Interviewer: The target is the transcription elongation factor GreA from Deinococci: MPKEPVKMTARGLEKLKEELRYLKEEKRQELADYMGAALADGDLRESAAYDEARLLQSANEARIADLEELLHRAVVVENDGADAGVARLGASLTLAGEDGENLVFHLVGTHEADILEGRVSDESPLGQNLLGKRVGDQVVVTSPNGASSVFQVVNVSFE

The starting nanobody, numbered sequentially along its chain, is: QVQLVESGGGLVQAGDSLRLSCAASGLALRFYVVGWFRQAPGREREFVASISYNGDISYGTDSVKGRFAISRDNAKNTMYLQMNSLKPEDTAVYYCAAGQTIRSESDIQYWGQGTQVTVSS

Backbone model:
């Protein structure tokens, strides 16, 4: 069988397509222009900027290749309204802590995860803890330093 | 040698504004995702804001969104964080960060040394 489909949200798919477009149609040329300008400026300073540009080009081409393969496999998970109160891919959850602190997490596919924006892969440990949860359920959230806290789900909604 | 140097921190009163700057040398900021993190005493470092090489902006929490604005000036190779309506809970050391992406702290290739912001009641 070919590689498995990669499930994601409609938002995630659109973001990845726009990233690919930008990397191929704009960043590639901007890096080439940067390298050309560094060469025109002269001797020893040019080698540092040129070396930076080469590293950035290599990373850009690697990311393009990854995105092209990923988008070939991508499947958007549509929310049809079934079990609207149960957390699954595409859900946004609001968690209330004992100290009154609220956390908001968005369950997303692995390749659209962004923990700093609260977008959590459904394959991650935290994402697995959130799957299947509904309002009133408890979730244990472990911080990067290993401390665990108990939160209660106070909202589940879909985008 | 790559350096990110923060400036603009200080002691202010609640309600005041500050603008933080992050000047880069040894790299062209416009090709990186750049951002700000902060760490209050006794707390974990937290994400404040980032701006991607294509101009996309992200904010860490709703309390920061609407009060803080990230921007950059590619000609000066400098990034800014405009902080308005400052509150005592904004007191922290603010760090400049750069990487090929900023989706977690492990993505960050370069950190600044930090600048102290203290907001008194």
């Amino acid at each position: 069988m070919p590689k498995e489909p990669v499930k994601m949200t409609a938002r995630g798919l659109e973001k990845l397509k726009e990233e690919l477009r930008y990397l191929k149609e704009e960043k590639r040329q901007e890096l080439a222009d940067y390298m050309g300008a560094a060469l025109a400026d002269g001797d020893l300073r040019e080698s540092a900027a040129y070396d930076e540009a080469r590293l950035l080009q290599s990373a850009n081409e690697a990311r393009i290749a990854d995105l092209e393969e990923l988008l070939h496999r991508a499947v958007v998970v549509e929310n049809d309204g079934a079990d609207a109160g149960v957390a699954r891919l595409g859900a946004s959850l609001t968690l209330a802590g004992e100290d009154g602190e609220n956390l908001v997490f968005h369950l997303v596919g692995t390749h659209e995860a962004d923990i700093l924006e609260g977008r959590v892969s459904d394959e991650s440990p935290l994402g697995q803890n959130l799957l299947g949860k509904r309002v009133g359920d408890q979730v244990v959230v472990t911080s990067p330093n290993g401390a665990s806290s108990v939160f209660q789900v106070v909202n589940v909604s879909f985008e | 040698q790559v350096q990110l140097v923060e400036s603009g921190g200080g002691l202010v009163q609640a309600g005041d504004s500050l603008r933080l700057s992050c000047a880069a040398s040894g790299l062209a900021l416009r090709f990186y995702v750049v951002g700000w993190f902060r760490q209050a005493p006794g707390r974990e470092r937290e994400f404040v804001a980032s701006i991607s090489y294509n101009g996309d902006i992200s904010y860490g929490t709703d309390s920061v969104k609407g009060r803080f604005a990230i921007s950059r000036d590619n000609a000066k190779n400098t990034m800014y964080l405009q902080m308005n309506s400052l509150k005592p809970e904004d007191t922290a050391v603010y760090y400049c960060a750069a990487g090929q992406t900023i989706r977690s702290e492990s993505d960050i290739q370069y950190w600044g040394q930090g600048t102290q912001v203290t907001v008194s009641s």

Designer: All structures and outcomes here are computed predictions, with no experiment to confirm them.

Interviewer: The first step is E105I, in the binder's CDR3. What happens?

Designer: It is predicted to be harmless. The glutamate has no steady partner and isoleucine only grazes the target's L116, so little changes. The start remains the parent sequence, which only helpful steps replace.

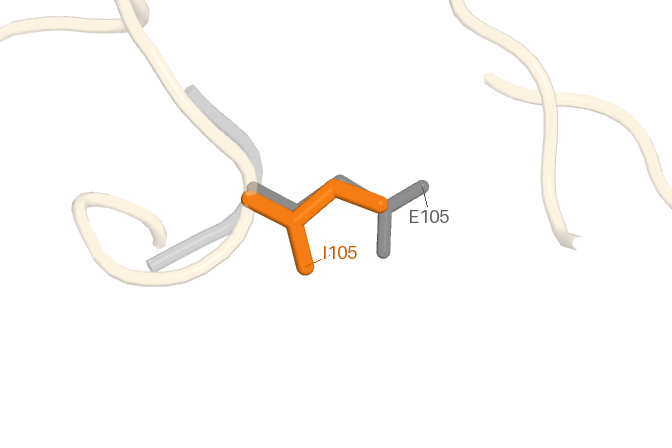
E105I, with no target residue close enough to draw; close-ups show old side chains in gray, new ones in orange and target residues in blue. Here and below, any dashes link polar atoms that lie close in one sampled model; the text follows the consensus of the predictions, so the two can differ.

Interviewer: What about Y32R in CDR1 with I102Y in CDR3?

Designer: That pair is predicted to be very harmful, leaving no reliable pose. Y32 normally hydrogen-bonds to the target's E52 and rests against L56, while I102 just brushes D114 and L116. Either swap could be responsible.

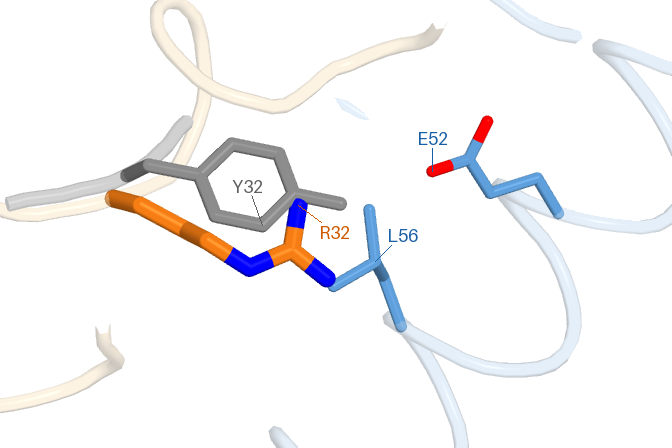
Y32R beside the target's E52 and L56.

Interviewer: And Y32R with N54R in CDR2?

Designer: Also very harmful in the prediction, with no trustworthy placement. N54 ordinarily lies against the target's Y22. The shared swap casts suspicion on Y32R, though it is never tested alone.

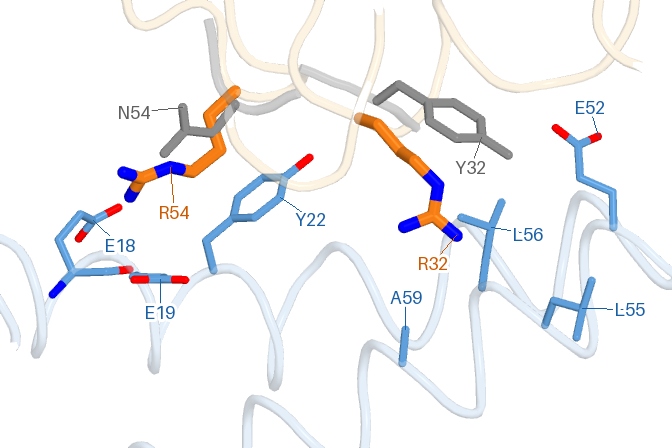
Y32R and N54R overlaid on the parent's pose, near target residues including Y22, E52 and L56.

Interviewer: How does F31W fare in CDR1?

Designer: It is predicted to be strongly harmful. Tryptophan keeps phenylalanine's contacts with the target's E30, L31, Y34 and L56, but the binder's A28, Y53 and S58 lose their packing against Y34, K27 and E117 respectively. The larger ring probably shifts the whole binder.

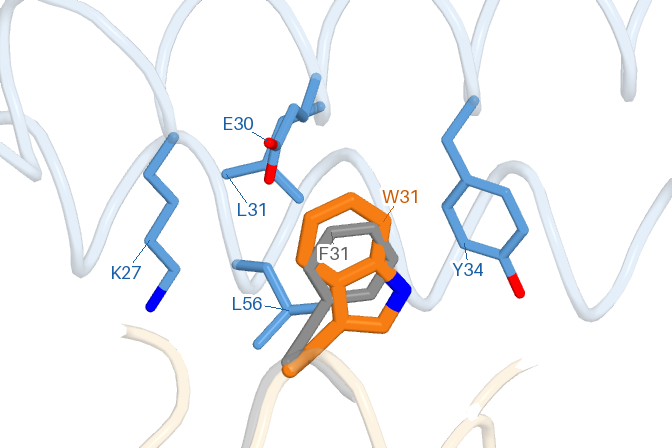
F31W among the target's K27, E30, L31, Y34 and L56.

Interviewer: What does A28H do in the same loop?

Designer: The prediction is harmful. Histidine retains alanine's contact with the target's Y34 and backbone bond to E52, and adds hydrogen bonds to both. Elsewhere, Y53 leaves the target's K27 while other contacts form. These changes don't readily explain the loss.

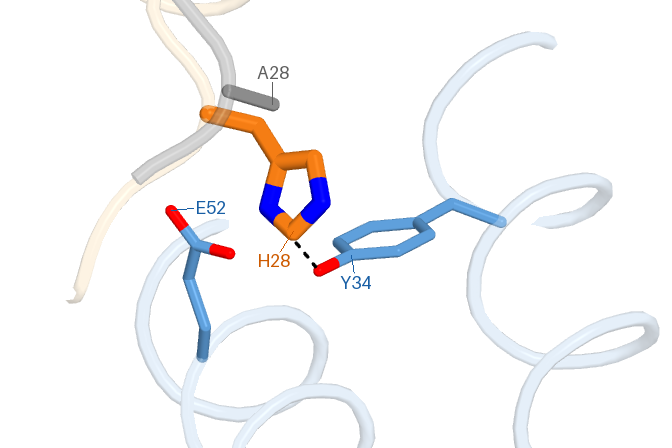
A28H with the target's Y34 and E52.

Interviewer: And S58D, in CDR2?

Designer: That swap is predicted to be harmful. Serine hydrogen-bonds to the target's E117. Aspartate loses that bond and puts one negative charge beside another, so repulsion is the likely cause.

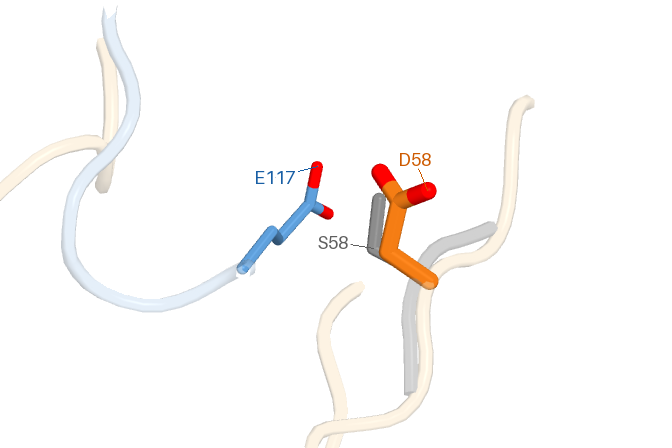
S58D next to the target's E117.

Interviewer: Suppose A28H comes with R103V in CDR3?

Designer: The result is predicted to be severely harmful, with no dependable pose. R103 forms a salt bridge with the target's E19, touches D114 and pairs its backbone with I115 and L116. Valine cannot supply that charge, which may explain why this fares worse than A28H alone.

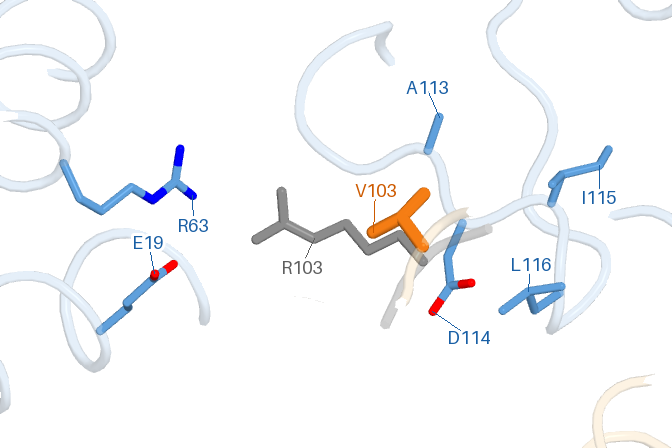
R103V near the target's E19, R63 and A113 through L116.

Interviewer: What comes of Y53G in CDR2 with S104N in CDR3?

Designer: They are predicted to be helpful, and both enter the parent sequence. Glycine gives up tyrosine's packing against the target's Y22, L23 and K27 but keeps the backbone bond to Y22. The binder's F31 now touches K27 and bonds to it through the backbone. Position 104 still only skims I115 and L116. Removing the ring may let CDR1 settle closer, but neither swap is isolated.

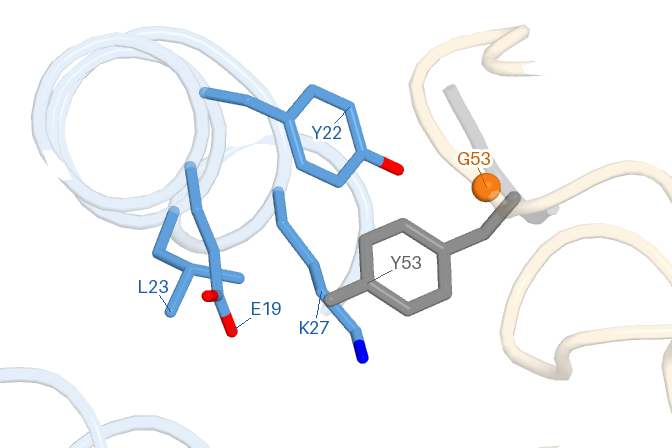
Y53G with the target's E19, Y22, L23 and K27.

Interviewer: Then G53S?

Designer: Harmless, by the prediction. Serine preserves the backbone bond to the target's Y22 and adds some packing there, to no clear benefit. A small side chain seems to fit, and glycine stays.

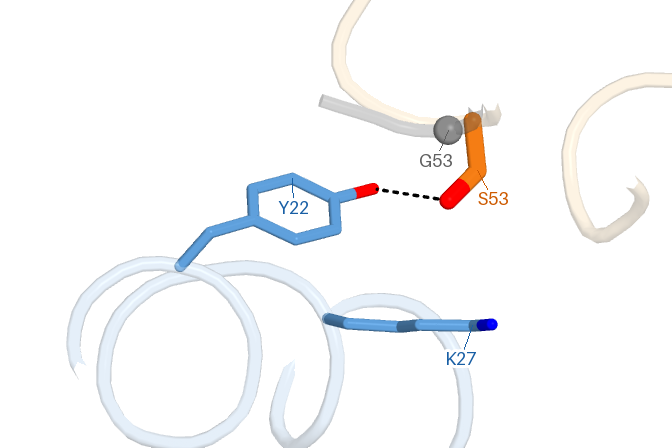
G53S beside the target's Y22 and K27.

Interviewer: How about Y32F with R103M?

Designer: Together they are predicted to be very harmful, and the pose becomes uncertain. Phenylalanine lacks the hydroxyl for bonding to the target's E52, and methionine removes the positive charge near D114. Either loss might matter.

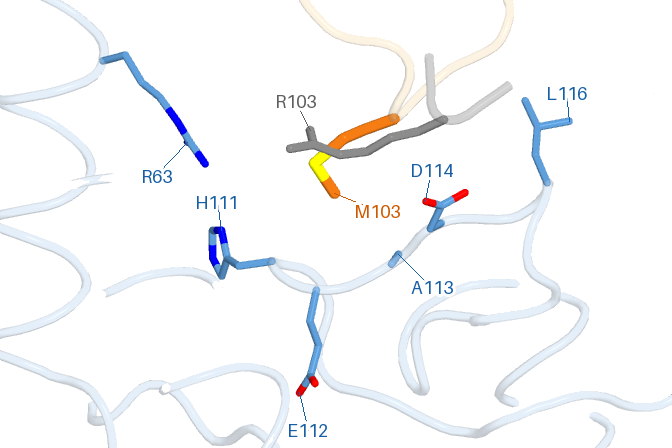
R103M overlaid on the parent's pose, near target residues including R63, D114 and L116.

Interviewer: And R103K with E105I?

Designer: This step is predicted to be helpful, so both swaps are carried forward. Lysine keeps arginine's contact with the target's D114, its backbone bonds to I115 and L116, and its proximity to the positive R63. Position 105 still grazes L116, while S58 loses its bond to E117. The contacts don't explain the gain. E105I alone made little difference, which hints at lysine, but that was in another parent sequence.

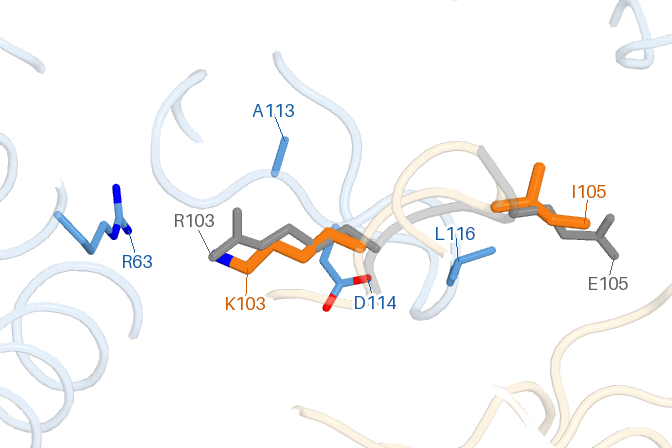
R103K and E105I with the target's R63, A113, D114 and L116.

Interviewer: What is the effect of R30Y in CDR1?

Designer: It is predicted to be highly harmful, with no convincing pose. Arginine makes only glancing contact with the target's Y22 and Y34, so lost contacts explain little. A rigid ring may be hard to accommodate here.

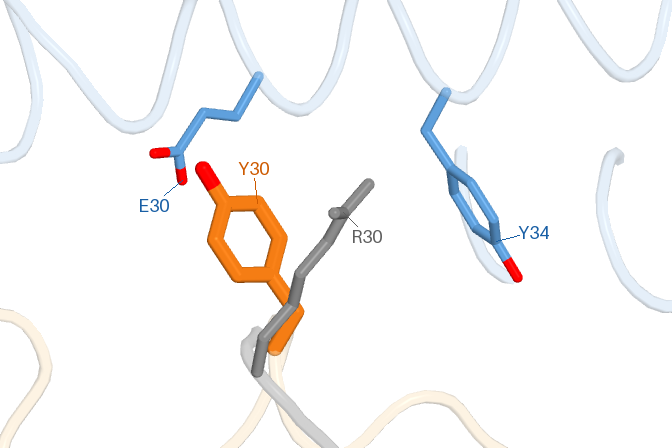
R30Y overlaid on the parent's pose, near the target's E30 and Y34.

Interviewer: What about F31W with G53E?

Designer: The pair comes out as harmful. Glutamate gains a salt bridge to the target's K27, and S58 bonds to E117 again. However, position 31 loses its hold on K27, A28 stops packing against Y34, and D56 loses its salt bridge to K15. Tryptophan is the likelier cause, given its earlier result.

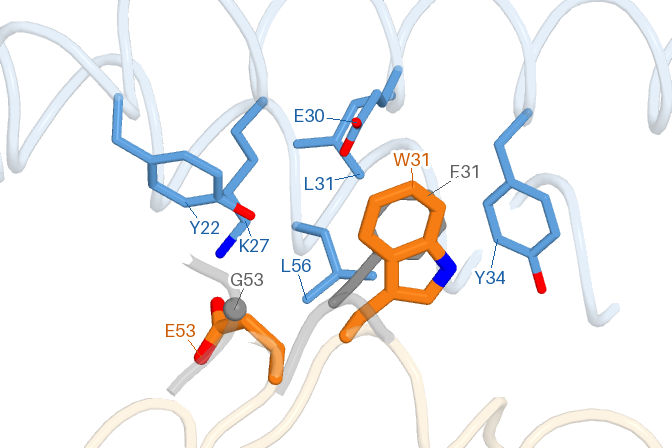
F31W and G53E amid the target's Y22, K27, E30, L31, Y34 and L56.

Interviewer: And R30L with I105T?

Designer: They are predicted to be harmless, and the parent sequence stands. Leucine settles against the target's E30, threonine brushes L116 as isoleucine does, and the S58 bond to E117 returns. Position 30 apparently doesn't require a positive charge.

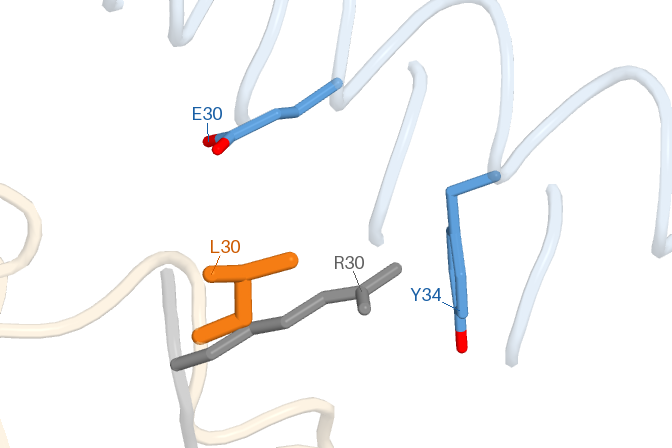
R30L near the target's E30 and Y34.

Interviewer: How does I102M do in CDR3?

Designer: It is predicted to be helpful and joins the parent sequence. Like isoleucine, methionine makes only faint contact with the target's D114 and L116, but S58 regains its bond to E117. That bond also returns in steps that bring no gain, so it is an incomplete explanation. An unbranched, flexible side chain may suit the loop better.

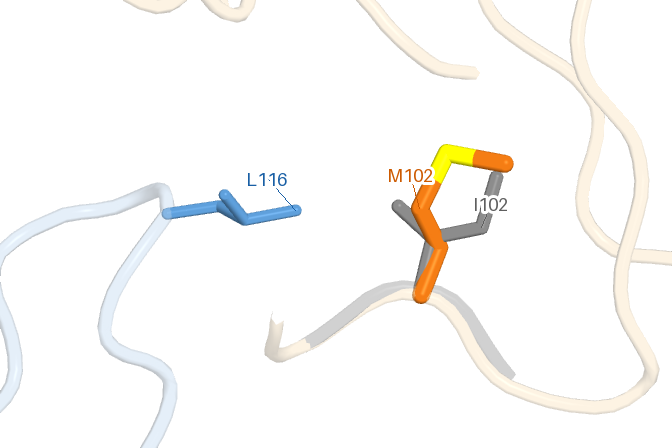
I102M near the target's L116.

Interviewer: What about L27F with F31N, both in CDR1?

Designer: The prediction is very harmful, with no reliable pose. L27 only skirts the target's E52, whereas F31 contacts K27, E30, L31, Y34 and L56. Small, polar asparagine probably cannot fill that space, though L27F may contribute.

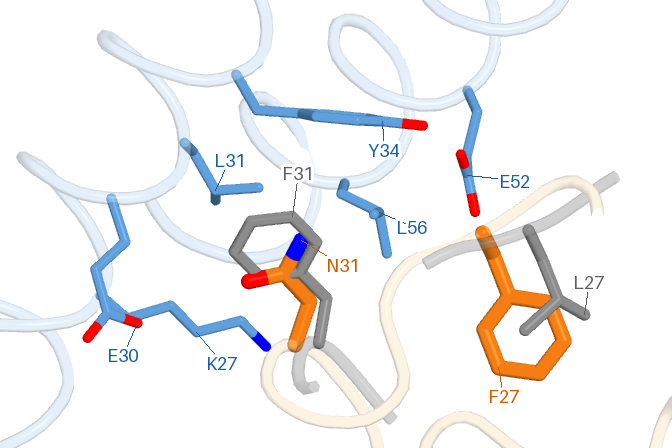
L27F and F31N overlaid on the parent's pose, near the target's K27, E30, L31, Y34, E52 and L56.

Interviewer: Which design is best overall?

Designer: The one carrying Y53G, I102M, R103K, S104N and E105I. It is predicted to be far better than the start, with a confidently modelled interface.

Its sequence is: QVQLVESGGGLVQAGDSLRLSCAASGLALRFYVVGWFRQAPGREREFVASISGNGDISYGTDSVKGRFAISRDNAKNTMYLQMNSLKPEDTAVYYCAAGQTMKNISDIQYWGQGTQVTVSS

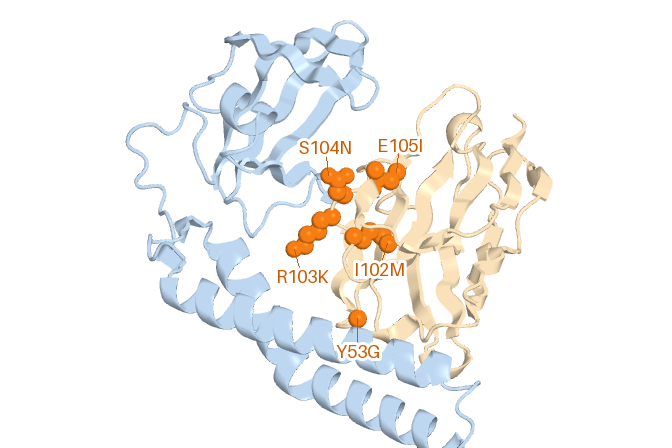
The final complex, with the target pale blue, the binder pale orange and side chains that differ from the start as orange spheres.

Interviewer: So what does this target want from a binder?

Designer: On the target's helices, the predictions favor phenylalanine at binder position 31, a small A28 against Y34, and a tyrosine at 32 that bonds to E52. In CDR2 they favor glycine or serine at 53 beside the target's Y22, and a neutral hydrogen-bond donor at 58 for E117. The binder's D56 also pairs with K15, though that position is never varied.

Around the target's D114 to L116, they favor methionine at 102 and a positive residue at 103, whose backbone pairs with the target's. The framework's F37 and F47 cover L116, and position 105 seems tolerant.

They argue against tryptophan at 31, histidine at 28, tyrosine at 30 and aspartate at 58. Replacing Y32, shrinking F31 or removing the charge at 103 also looks risky, although that evidence comes only from paired swaps.